User: The target is a DapH/DapD/GlmU-related protein from Anaerococcus.

Target sequence: MEYAYPINVGDNVWIGAGVTINPGVSIGENSVIGSSSVVTKDIPANSLAFGNPCRVIRKITEDDKLTNYNR

Starting antibody Fv: VH: EVQLVESGGGLVQPGGSLRLSCAASGFTLSDFMIHWVRQAPGKGLEWVASIFTDVNFTSYADSVKGRFTISADTSKNTAYLQMNSLRAEDTAVYYCARENFHYDPYSPRIDGMDYWGQGTLVTVSS VL: DIQMTQSPSSLSASVGDRVTITCRASQSLYSVLAWYQQKPGKAPKLLIYSAKNLYSGVPSRFSGSRSGTDFTLTISSLQPEDFATYYCQQLDLVSMLNTFGQGTKVEIK

All structures and binding outcomes here are computed rather than measured.

Numbering each chain sequentially, with H: and L: for the antibody and no prefix for the target, does L:Tyr30Arg loosen the binder's hold?

Expert: Yes, the predicted hold is weaker, so tyrosine stays. In CDR-L1, its ring lies against Trp14, Val32, Ile60, Asp64 and Lys65. Arginine keeps Trp14 and Val32 and hydrogen-bonds to Asn12, which apparently cannot replace the broad aromatic packing.

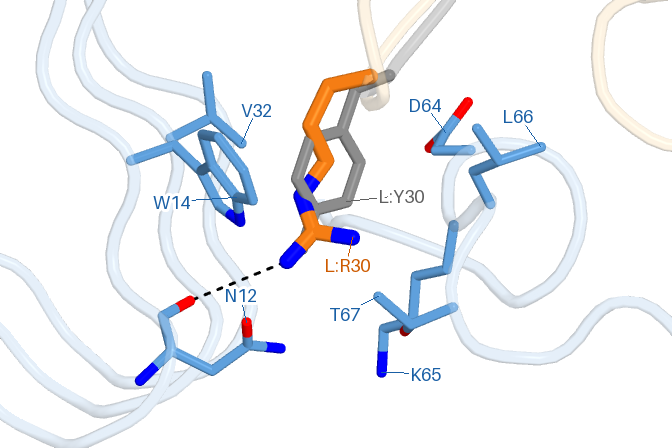
L:Tyr30Arg near Asn12, Trp14 and Val32, with the old side chain gray, the new one orange and target residues blue. Here and below, any dashes link polar atoms that lie close in one sampled model; the text follows the consensus of the predictions, so the two can differ.

User: Is L:Ser31Ala bad news for binding?

Expert: No, it is predicted to be good news, and this mutant becomes the working design. The backbone hydrogen bond with Asp64 persists, and alanine adds contact with Leu66. A methyl group probably suits that nonpolar neighbor better than a hydroxyl does.

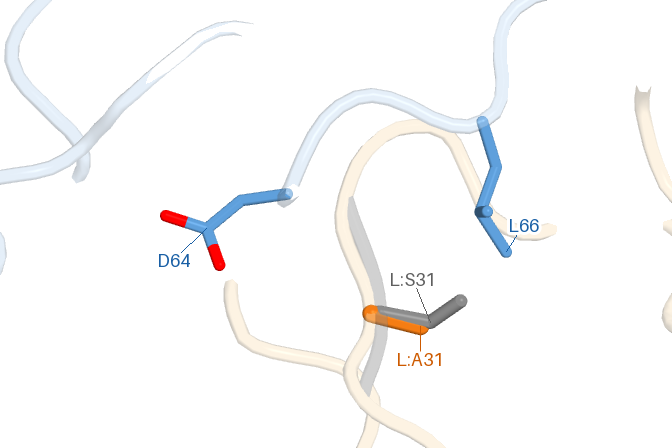
L:Ser31Ala beside Asp64 and Leu66.

User: Is H:Pro105Phe tolerated without loss of affinity?

Expert: Yes, predicted affinity is about unchanged, and the working design keeps proline. This CDR-H3 proline touches Arg58, whereas phenylalanine finds no lasting partner. A salt bridge appears between L:Lys52 and Asp63, with no evident net benefit.

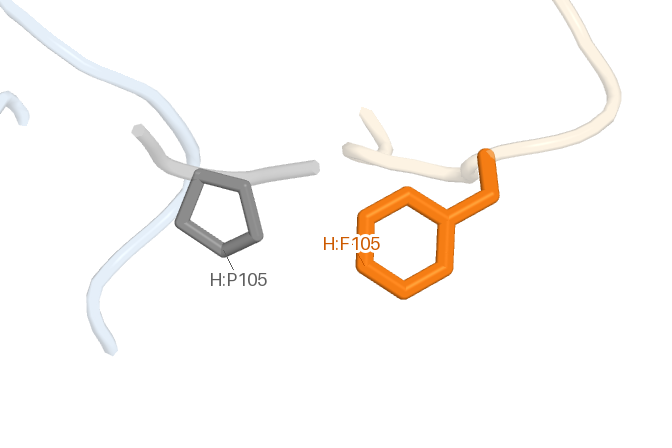
H:Pro105Phe, with the old binder overlaid on the new pose and no target residue close enough to draw.

User: Does L:Tyr30Leu with L:Ala31Ser strengthen the hold?

Expert: No, modelled binding gets far weaker, and neither change is kept. Leucine retains Trp14 and Lys65 and reaches Tyr69, but gives up Val32, Ile60 and Asp64. Serine loses the Leu66 contact. Both losses plausibly contribute.

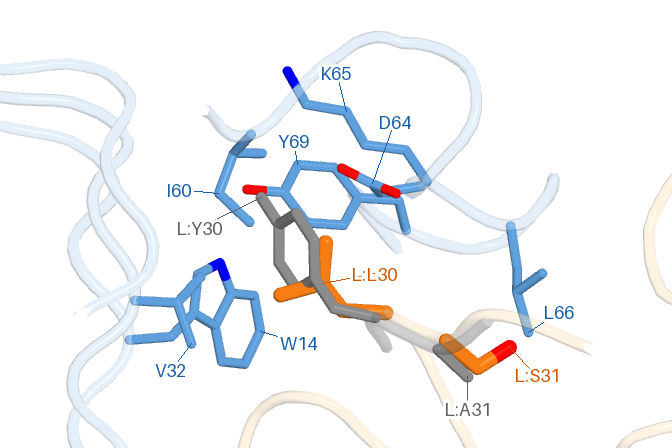
L:Tyr30Leu and L:Ala31Ser among Trp14, Val32, Ile60, Asp64 and Leu66.

User: What happens to binding with H:Phe57Trp?

Expert: It is predicted to deteriorate, so phenylalanine stays. Either ring at this CDR-H2 position meets Phe50, and tryptophan also reaches Gly34 and Ser35. The added contacts do not explain the decline, though the bulkier ring may fit less comfortably.

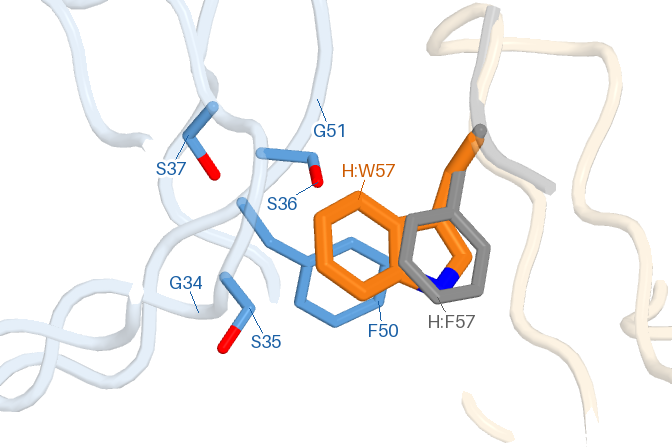
H:Phe57Trp near Gly34, Ser35 and Phe50.

User: True or false: a mutant with L:Tyr30Phe and L:Ser95Asp would outperform the working design.

Expert: True, in the predictions, and both changes carry forward. Phenylalanine preserves the ring's contacts except Asp64. In CDR-L3, aspartate hydrogen-bonds to Ser35, which serine only grazes. Nearby, L:Val94 gains Trp14 but loses a hydrogen bond to Ser35, and L:Met96 trades Gly34 for Leu48. Retained aromatic packing plus a new polar contact may explain the gain, but neither change is tested alone.

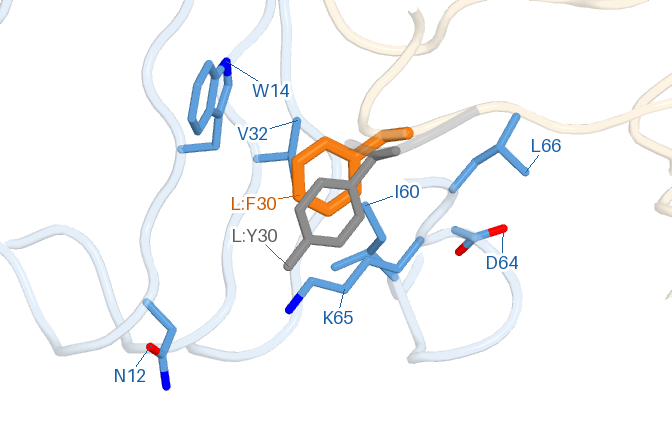
L:Tyr30Phe among Trp14, Val32, Ile60 and Lys65.

User: Does H:Phe57Ile with L:Gln90Asn reduce the hold?

Expert: Yes, the computed hold is reduced, and the pair is dropped. Isoleucine still touches Phe50 and adds Gly51, but H:Met33 loses Phe50 and H:Val55 loses Gly51. A branched side chain may support this cluster less well than a ring. Neither residue at L:90 steadily contacts the target, though an indirect effect is possible.

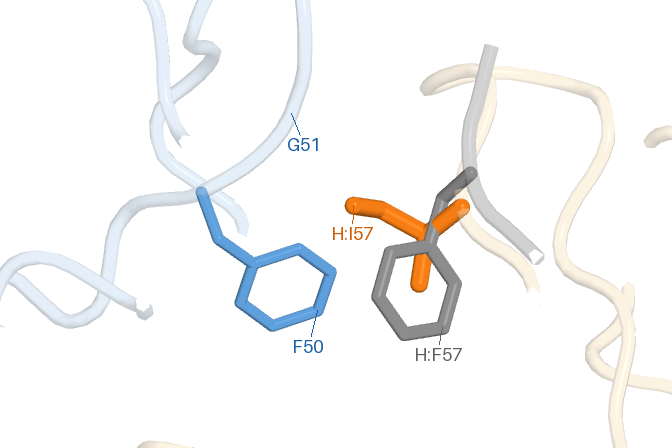
H:Phe57Ile beside Phe50 and Gly51.

User: Is H:Arg109Tyr with L:Leu93Tyr bad news?

Expert: Yes, very bad news for predicted binding, so neither is adopted. H:Tyr109 replaces a positive charge near Arg58 with a hydrogen bond. L:Tyr93 keeps leucine's contacts with Leu48 and Asp64 and also bonds to Arg58. Although L:Met96 loses Leu48, these mostly favorable-looking contacts do not explain so large a drop.

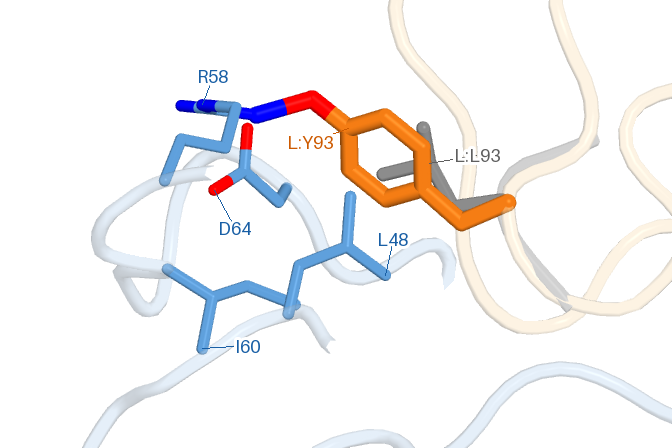
L:Leu93Tyr among Leu48, Arg58, Ile60 and Asp64.

User: Can the binder take H:Phe101Leu without losing affinity?

Expert: Yes, expected affinity is about the same, and the working design stays as it is. Phenylalanine in CDR-H3 spans Phe50 and Ile57, while leucine reaches only Phe50. This suggests that its Ile57 contact is dispensable.

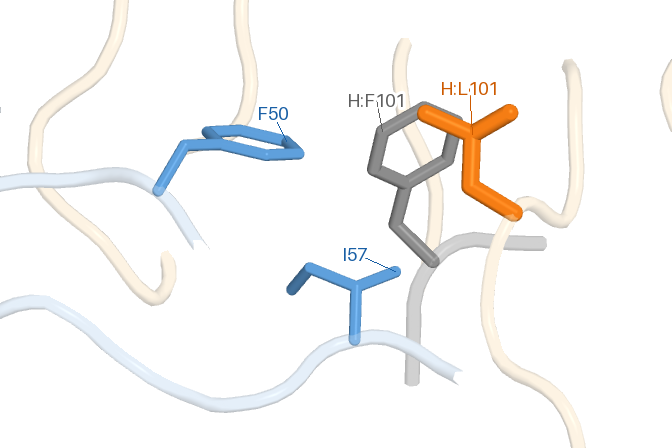
H:Phe101Leu beside Phe50 and Ile57.

User: Do H:Asp111Thr and L:Leu29Tyr together strengthen binding?

Expert: Yes, predicted binding strengthens, and both join the working design. Threonine gives up aspartate's salt bridge with Arg58, but H:Arg109 no longer holds its like charge close to Arg58, and H:Ile110 gains Ile57. Tyrosine keeps leucine's Trp14 contact and backbone hydrogen bond with Leu66. The benefit could come from a better-seated CDR-H3, an aromatic partner for Trp14, or both.

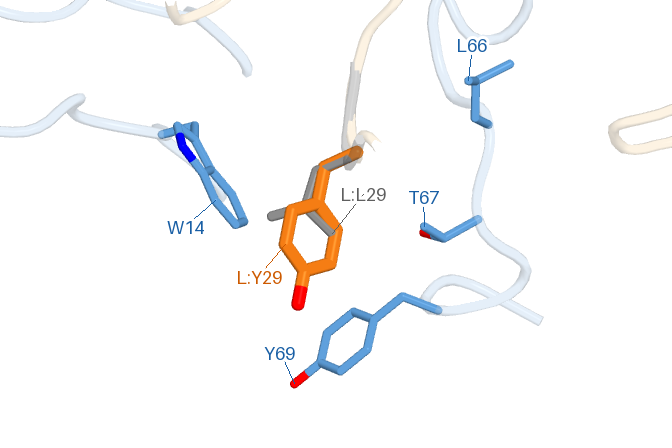
L:Leu29Tyr near Trp14, Leu66 and Tyr69.

User: What happens when the binder carries H:Pro105Val and L:Leu93Ser?

Expert: Binding is predicted to deteriorate sharply, and both are discarded. Neither residue at H:105 has a stable target contact here. Serine at L:93 keeps Leu48 but loses Asp64, while H:Ile110 loses Ile57. Removing leucine's nonpolar bulk is a plausible cause, though losing proline could also alter CDR-H3.

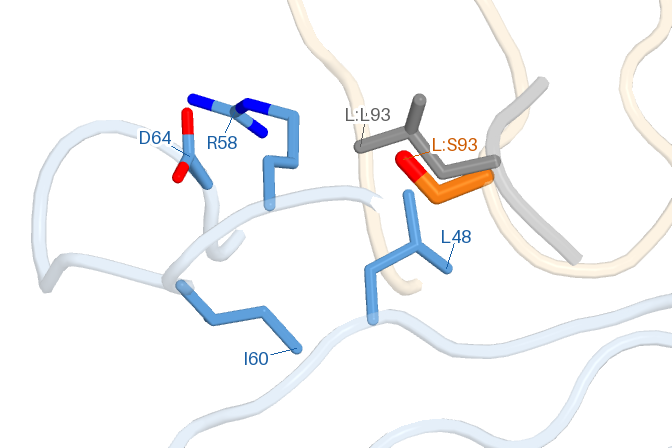
L:Leu93Ser near Leu48, Ile60 and Asp64.

User: True or false: L:Phe30Trp would beat the working design.

Expert: False, the two roughly tie in predicted binding, so phenylalanine remains. Tryptophan keeps Trp14, Val32, Ile60 and Lys65 and adds Asp64. The site seems to accept a larger ring without rewarding it.

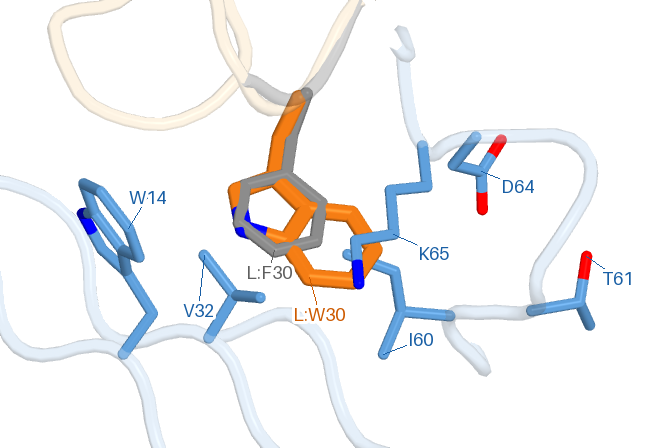
L:Phe30Trp among Trp14, Val32, Ile60, Asp64 and Lys65.

User: Does H:Phe52Val with H:Phe57Ile weaken the hold?

Expert: Yes, the modelled hold is much weaker, so both phenylalanines stay. Each ring rests against Phe50. Valine makes no lasting contact, isoleucine touches Gly51 instead, and H:Met33 also loses Phe50. Dismantling this hydrophobic cluster probably accounts for the loss.

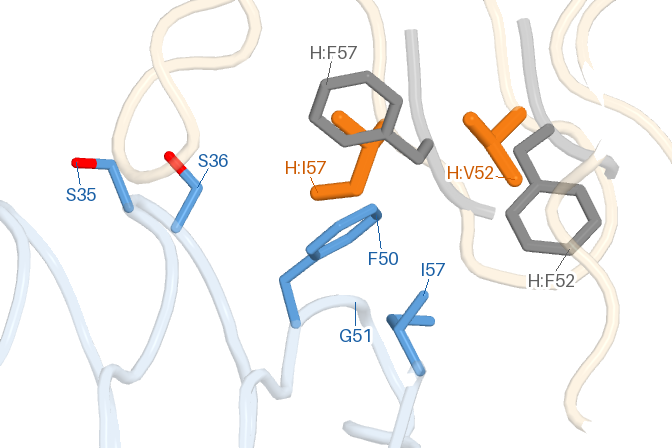
H:Phe52Val and H:Phe57Ile around Phe50 and Gly51.

User: Is H:Asp54Lys with H:Tyr103Asp bad for binding?

Expert: It is predicted to be neither good nor bad, and the pair is not kept. Lysine still touches Arg55 but loses aspartate's salt bridge. Meanwhile, H:Asp103 forms its own bridge to Arg55 in place of tyrosine's Ile57 contact, and H:Phe101 also loses Ile57. One bridge may compensate for the other.

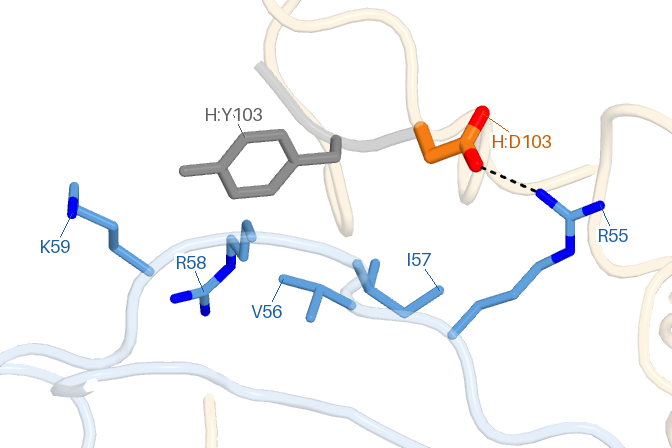
H:Tyr103Asp near Arg55, Ile57 and Arg58.

User: Is L:Leu93Val tolerated without loss of affinity?

Expert: No, predicted affinity falls steeply, and leucine stays. Valine keeps Leu48 but no longer reaches Asp64. Hydrophobicity alone seems insufficient: leucine's length and shape probably matter, consistent with the paired mutants carrying serine or tyrosine here.

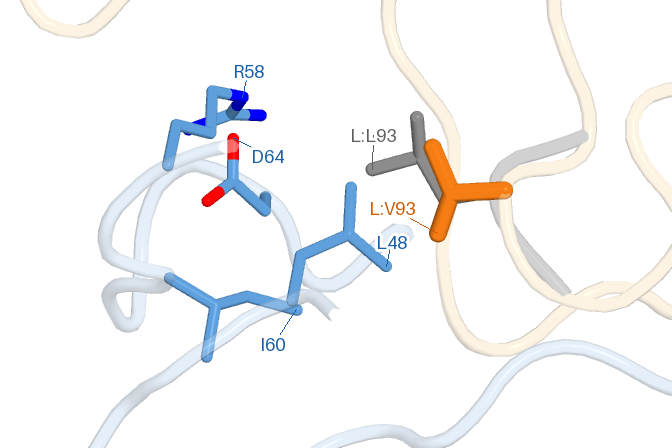
L:Leu93Val among Leu48, Arg58, Ile60 and Asp64.

User: Which design is best overall?

Expert: The working design with H:Asp111Thr, L:Leu29Tyr, L:Tyr30Phe, L:Ser31Ala and L:Ser95Asp. It is predicted to bind far better than the start, with a confidently modelled interface.

Final sequence: VH: EVQLVESGGGLVQPGGSLRLSCAASGFTLSDFMIHWVRQAPGKGLEWVASIFTDVNFTSYADSVKGRFTISADTSKNTAYLQMNSLRAEDTAVYYCARENFHYDPYSPRITGMDYWGQGTLVTVSS VL: DIQMTQSPSSLSASVGDRVTITCRASQSYFAVLAWYQQKPGKAPKLLIYSAKNLYSGVPSRFSGSRSGTDFTLTISSLQPEDFATYYCQQLDLVDMLNTFGQGTKVEIK

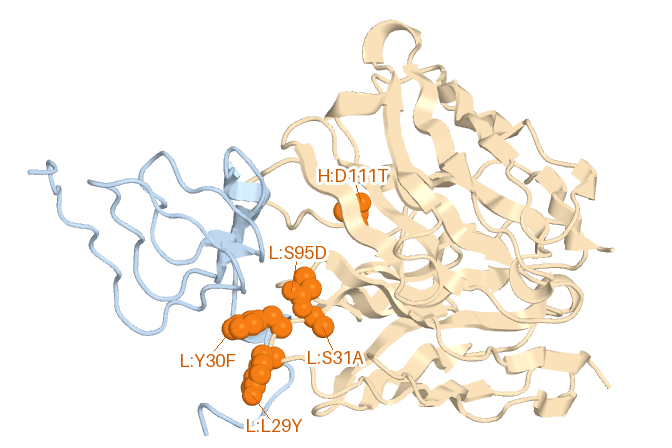
The final complex, with the target pale blue, the binder pale orange and side chains that differ from the start as orange spheres.

User: What does this target want from a binder?

Expert: The predictions favor well-fitted nonpolar packing: an aromatic ring at L:30 against Trp14, Val32 and Ile60, alanine at L:31 beside Leu66, leucine at L:93 spanning Leu48 and Asp64, and phenylalanines at H:52 and H:57 around Phe50. They also favor L:Tyr29, L:Asp95 and H:Thr111, though each is supported only as part of a pair. H:101 accepts leucine, and the acidic partner for Arg55 can apparently sit at H:54 or H:103.

They argue against replacing the L:30 ring with arginine or, probably, leucine, shortening L:Leu93, enlarging H:Phe57 to tryptophan, or stripping the rings from around Phe50. Extra hydrogen bonds or contacts alone do not assure better predicted binding.